# Side-chain changes in a nanobody against a Eubacteriales molybdopterin oxidoreductase

A proline follows a run of valines in a loop of this Eubacteriales molybdopterin oxidoreductase, and a nearby helix with both charged and hydrophobic side chains completes the site. All structures and effects described here were computed, and none was confirmed by experiment.

Target, possibly a single domain: MKELICIVCPKGCHLKVDEENGCAVTGNGCPRGAEYGKNELLHPTRVLTSTVKVAGGLHRRLPVKTSAPIPKGMLFEAVRLLDEVRLEAPVKAGQVVVPNVLGTGADIVATRSMEKAR

Starting nanobody: QVQLQESGGGLVQAGGSLRLSCAASERLSSFSIMGWFRQGPGKEREFAAAIVLSLAFPYYADSVKGRFTISRDNDKNTVYLQMNSLKPDDTAVYYCAARRNLGGRNWYRPEGMDYWGQGTQVTVSS

The two are predicted to dock like this:
Amino acid sequence: MKELICIVCPKGCHLKVDEENGCAVTGNGCPRGAEYGKNELLHPTRVLTSTVKVAGGLHRRLPVKTSAPIPKGMLFEAVRLLDEVRLEAPVKAGQVVVPNVLGTGADIVATRSMEKAR
Amino acid sequence: QVQLQESGGGLVQAGGSLRLSCAASERLSSFSIMGWFRQGPGKEREFAAAIVLSLAFPYYADSVKGRFTISRDNDKNTVYLQMNSLKPDDTAVYYCAARRNLGGRNWYRPEGMDYWGQGTQVTVSS
């Protein structure tokens, strides 16, 4: 049983979502609250932040993030994929590191620049 | 020196199928991504499909999604492109491509690949 606050209407209903019973929702004050509760459990998304290896830079790793939230269930695979990334300095903030990560439509992008060493 | 050798091209009628193979001179584990680009008559070389080799995770161009399937066989150092429901617009030279490192360059673009095969012709007649 998961609990969350409905944001689709002014009442702010306290929802209970039964993950083991088809994500049935209780506590909603309207039909839209039930759909909201199902969607939050069925399709949770998160922005992934991580680091990747960089050759020839001032530092050995560079911070990255997803350009949009991706399905929560894909976070582990995305981290595994990022362990294989090897960038070469220089890197510009906002640079696309991995396009369309795992088919999500989101990119992995650099969050900071890194100058070439020497 | 890395070599990629395509095979399986040919002439086929619309609606037919072909399976392309790309044999690498190294173990597939030495690459992060392998895939296929194609160049039709009078067109630029365009992305068709790719596979992230460690995860066997496929990517497809919208124009081929649902009809083409990319796969790999680590024991044979080979990547395959199964092409079903072929259309005349699929007529092109198909190039196998590979890159060693994941990230940085956009692998949807030819400039993002490190190694190329010589290409195999696929011709789809109406």

Numbering is sequential along each chain. Initially, the nanobody's CDR2 met target Leu81, Glu84, Asn100, Leu102 and Gly103, while CDR3 reached from the target helix to Val97, Pro99 and Asn100. Every change was made in the nanobody, and each mutant was compared with its parent, the best design up to that point.

## F57N and L102I

The F57N/L102I mutant was a far poorer predicted binder and could not be placed reliably. In the parent, CDR2 Phe57 covered target Leu102 and Gly103, while the nanobody's own Leu102, in CDR3, lay against target Leu81, Glu84 and Val85. Either the polar asparagine or the differently branched isoleucine could have spoiled this packing.

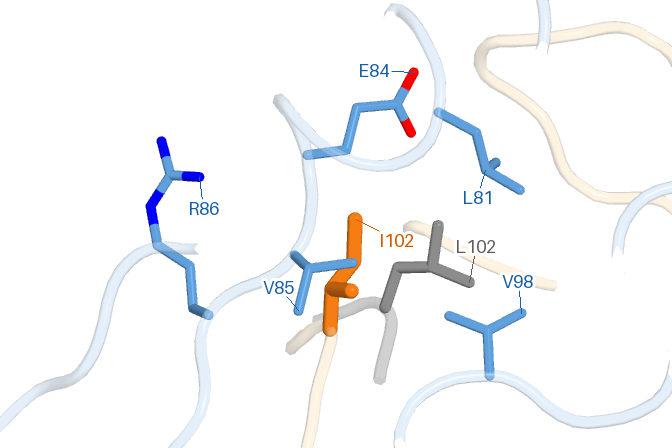
L102I laid onto the parent's pose near target Leu81, Glu84 and Val85, with the old side chain gray, the new one orange and target residues blue. The close-ups each come from a single predicted structure, whose polar contacts are dashed; some don't hold up in repeat predictions, and the text doesn't count them.

## S32Y and F57W

The calculation strongly disfavored S32Y with F57W, leaving the binding mode uncertain. CDR1 Ser32 had only grazed target Glu84, and Phe57 had rested on target Leu102 and Gly103. Both replacements added bulk, so crowding at either position was plausible.

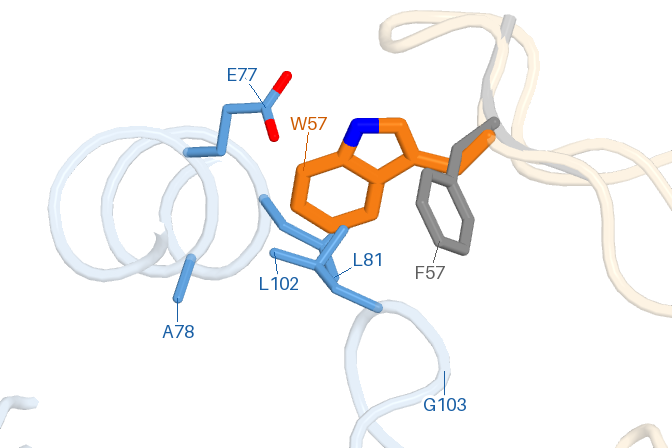
F57W laid onto the parent's pose near target Leu81, Leu102 and Gly103.

## R105G

R105G gave a better predicted binder and became the parent. CDR3 Arg105 had made no lasting target contact, and the glycine merely brushed target Pro99, while nanobody Leu102 lost its packing against target Glu84. These contacts did not explain the gain, although glycine may have let the loop settle more easily.

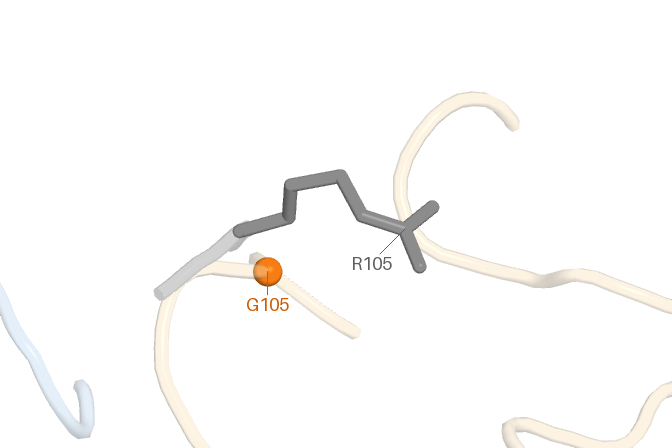
R105G, with no target residue close enough to be drawn.

## L102F, N106D and Y108T

Combining L102F, N106D and Y108T in CDR3 was expected to give a much weaker binder, and no dependable complex emerged. Nanobody Leu102 had nestled among target Leu81, Val85 and Val98, and Asn106 had skimmed target Pro99. Tyr108 had contacted that proline and hydrogen-bonded to target Asn100. Added bulk, new charge or the missing ring could each have contributed.

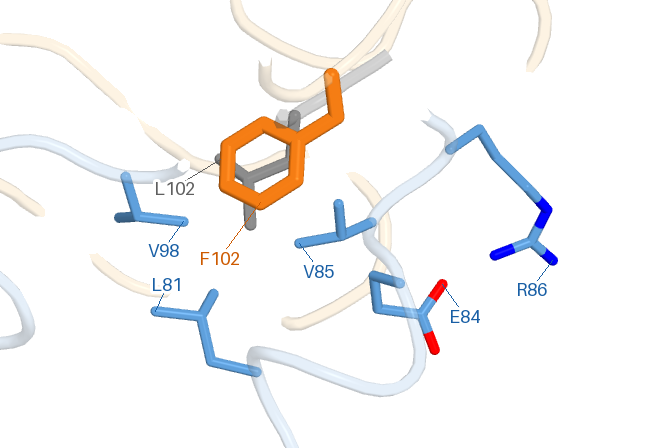
L102F near target Leu81, Val85 and Val98.

## Y108M

Y108M alone produced a far poorer predicted binder. Methionine retained none of the tyrosine's steady contacts with target Pro99 and Asn100, and neighboring Trp107 also left the proline. A new hydrogen bond from nanobody Asn101 to the backbone of target Arg86 did not compensate. Aromatic rings stack well against proline, and a flexible chain was apparently a poor substitute.

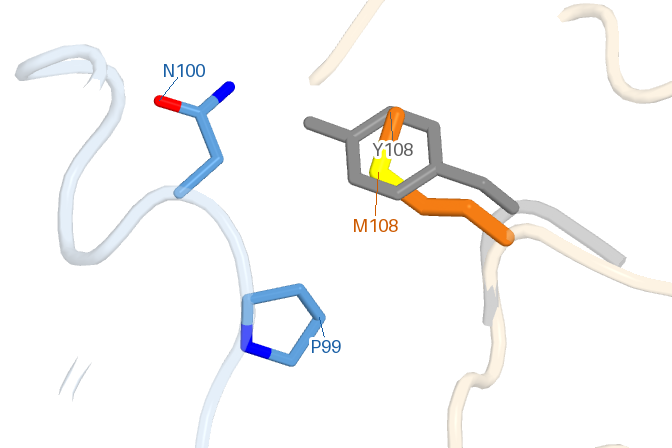
Y108M beside target Pro99 and Asn100.

## V52I, A56D and Y108F

Together, V52I, A56D and Y108F were favored by the calculation and were carried forward. In CDR2, the longer Ile52 packed against target Leu81, which valine had only brushed, while position 56 made no stable contact before or after. Phe108 stayed on target Pro99 but lost the contacts with Asn100, suggesting that the ring mattered more than the hydroxyl. Nanobody Leu102 regained target Glu84, and Gly105 formed a backbone hydrogen bond with target Val96. No single change could be credited.

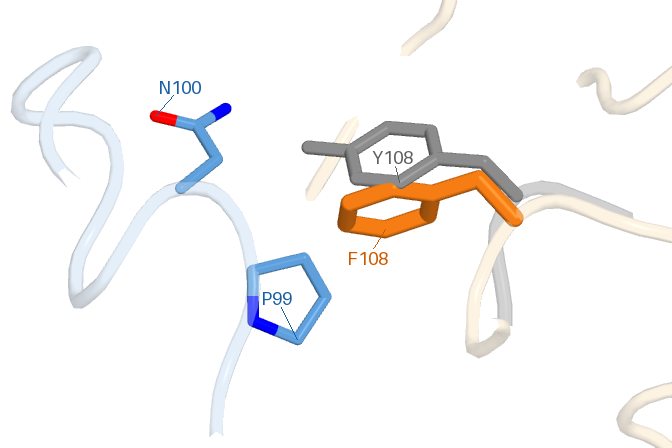
Y108F beside target Pro99 and Asn100.

## G105I, F108G and R109Y

The mutant carrying G105I, F108G and R109Y was heavily disfavored and had no well-defined pose. It put a branched side chain where Gly105 had paired with the backbone of target Val96, and it removed the ring from target Pro99. Either seemed a likelier cause than replacing CDR3 Arg109, which had no persistent target contact.

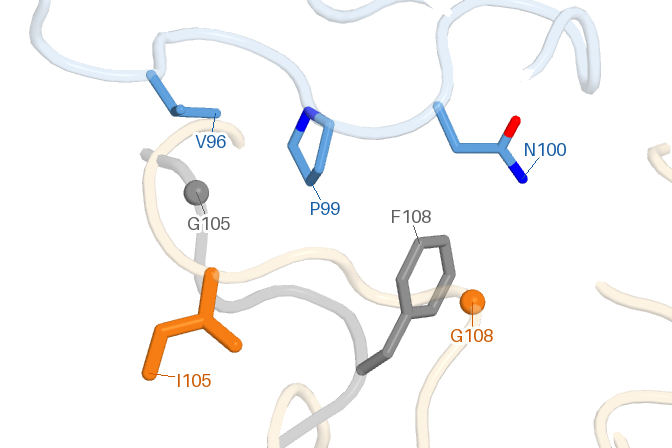
G105I and F108G near target Val96, Pro99 and Asn100.

## G104R and W107F

Predicted binding fell sharply with G104R and W107F, and the complex became uncertain. CDR3 Gly104 had been hydrogen-bonded, backbone to backbone, with target Val97, and Trp107 had covered target Val98 and Pro99. Arginine may not have fitted so close to the target chain, or the smaller ring may have covered too little.

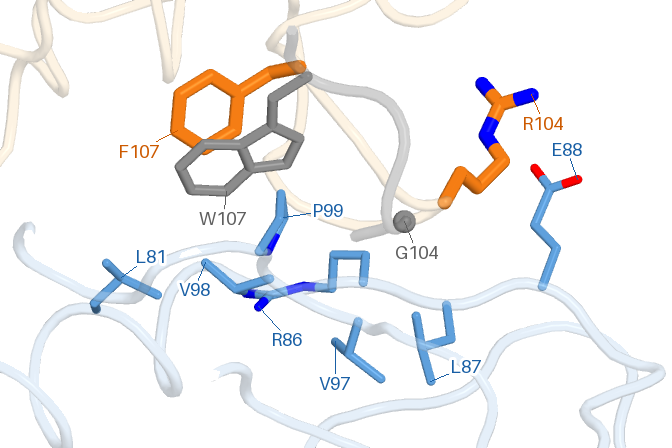
G104R and W107F near target Arg86, Leu87, Val97, Val98 and Pro99.

## L55R and R109E

The L55R/R109E mutant was expected to be a stronger binder and replaced the parent. CDR2 Leu55 had leaned on target Leu81, whereas Arg55 formed salt bridges with target Glu77 and Glu84 and lay along target Arg80, despite their like charges. Position 109 still had no steady target contact. Pairing with the helix's acidic residues was the likelier source of the gain, though neither change was tested alone.

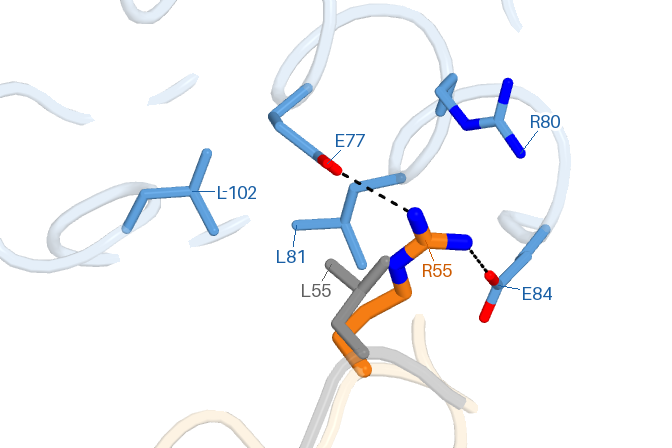
L55R near target Glu77, Arg80, Leu81 and Glu84.

## I52V, G105D and F108M

I52V, G105D and F108M together made a much poorer predicted binder. Valine only just reached target Leu81, Asp105 lost the backbone bond to target Val96, and Trp107 slipped off target Val98. Met108 did contact target Pro99 and Asn100 this time, but several supports had loosened at once, so the loss could not be assigned to one change.

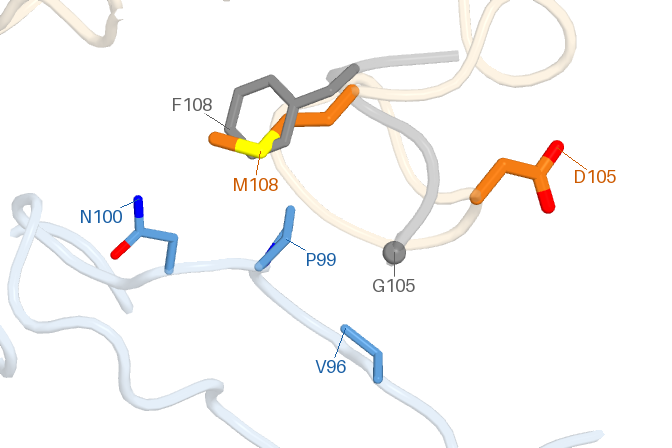
F108M and G105D near target Val96, Pro99 and Asn100.

## G103D, G104F and W107F

With G103D, G104F and W107F, the mutant was strongly disfavored and its placement was unreliable. Nanobody Gly103 had lightly touched target Val85, Leu87 and Val97, an unpromising environment for a carboxylate. Bulk at position 104 may also have blocked backbone pairing with target Val97, while the ring over target Val98 and Pro99 shrank.

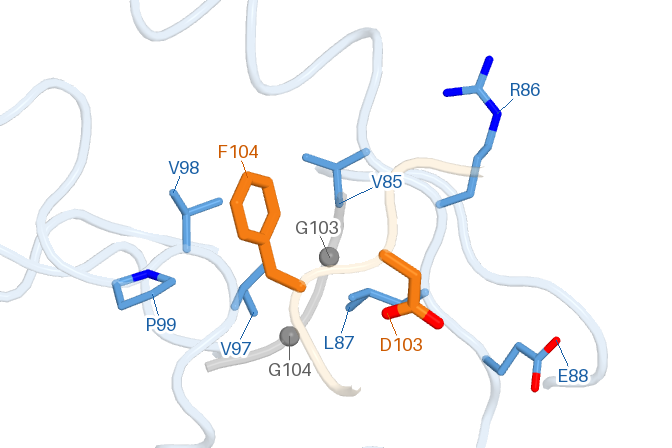
G104F and G103D near target Val85, Arg86, Leu87 and Val97.

## W107G

W107G by itself was expected to be a far weaker binder, with no credible pose. Glycine removed the whole indole that had spanned target Val98 and Pro99. This suggested that the tryptophan anchored CDR3 on that hydrophobic patch, and it may also have supported the loop's shape.

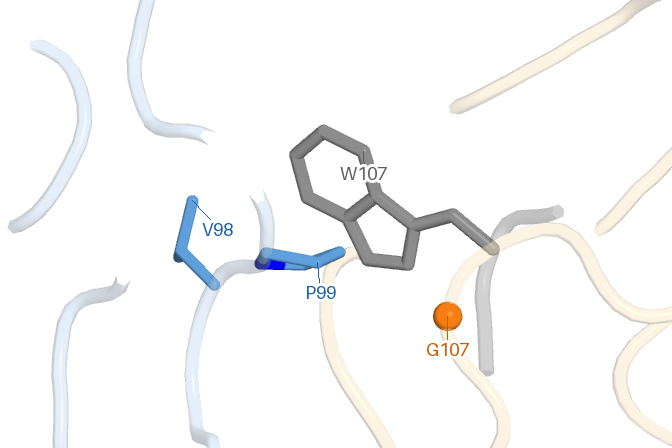
W107G laid onto the parent's pose beside target Val98 and Pro99.

## R55Y and G104F

The pairing of R55Y with G104F yielded a much poorer predicted binder whose orientation was unresolved. Tyrosine could not reproduce the arginine's salt bridges to target Glu77 and Glu84, and phenylalanine added bulk where Gly104 had met the backbone of target Val97. Either could have been responsible.

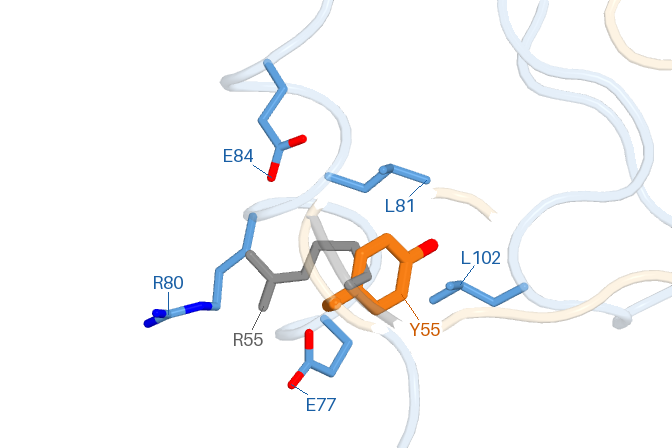
R55Y laid onto the parent's pose near target Glu77, Arg80 and Glu84.

## S54W, G104N and G105P

S54W, G104N and G105P were disfavored by a wide margin, and no convincing complex formed. CDR2 Ser54 had hydrogen-bonded to target Glu84, in a space perhaps too small for tryptophan. The glycines had paired with the backbone of target Val97 and Val96, and proline, being rigid and lacking an amide hydrogen, may have disrupted that arrangement.

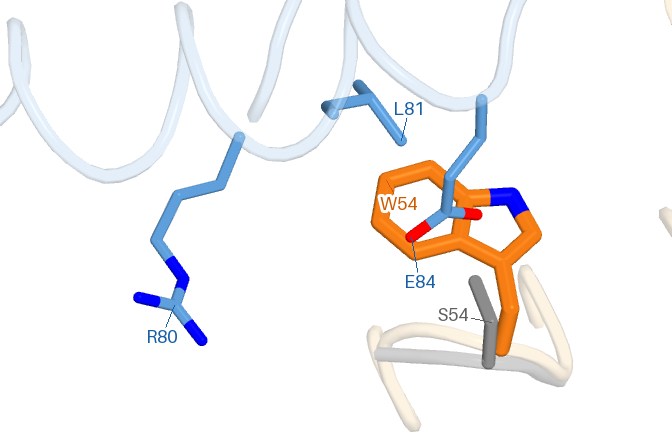
S54W laid onto the parent's pose near target Arg80, Leu81 and Glu84.

## Y59P, L102I and G103D

A far weaker binder was predicted for Y59P, L102I and G103D, again without a trustworthy pose. CDR2 Tyr59 had rested against target Asn100 and hydrogen-bonded to the backbone of target Asn100 and Leu102, which proline could not mimic. The other changes reshaped the side chain facing target Leu81 and Val85 and added charge beside target Leu87. Their effects could not be separated.

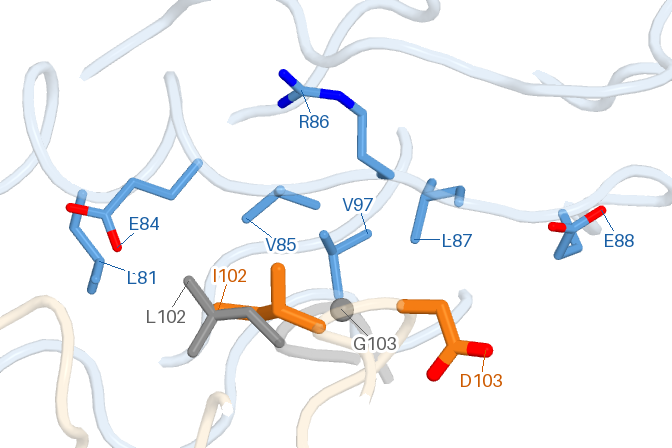
L102I and G103D laid onto the parent's pose near target Leu81, Val85, Leu87 and Val97.

## The final design and the target's preferences

The best design carried V52I, L55R, A56D, R105G, Y108F and R109E. It was a far better predicted binder than the starting nanobody, and its interface was modelled with confidence.

Final nanobody: QVQLQESGGGLVQAGGSLRLSCAASERLSSFSIMGWFRQGPGKEREFAAAIILSRDFPYYADSVKGRFTISRDNDKNTVYLQMNSLKPDDTAVYYCAARRNLGGGNWFEPEGMDYWGQGTQVTVSS

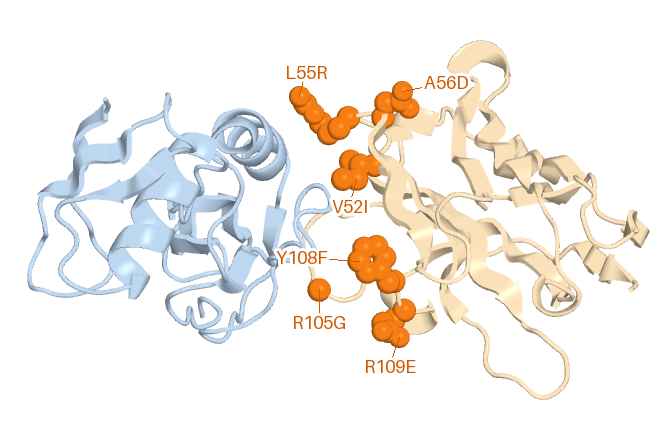
The final complex, with the target pale blue, the nanobody pale orange and side chains that differ from the start as orange spheres.

Along the target helix, the predictions favored aliphatic packing against Leu81 and Val85, supplied by nanobody Ile52 and Leu102. They also favored polar partners for target Glu77 and Glu84, with a long cationic Arg55 reaching both and a small Ser54 bonding to the latter.

Along the target loop, they favored glycines at nanobody positions 103 to 105, where Gly104 and Gly105 paired with the backbone of target Val97 and Val96. Aromatic residues carried the rest: Trp107 over target Val98 and Pro99, a ring at position 108 against the same proline, and Phe57 and Tyr59 on the target stretch from Asn100 to Gly103.

The clearest things to avoid, each isolated by a single change, were stripping the side chain from Trp107 and replacing the ring at 108 with methionine. Adding bulk or charge to the glycines, or replacing nanobody Ser54, Phe57, Tyr59 or Leu102, was also disfavored, but only in combinations, so those preferences were less certain.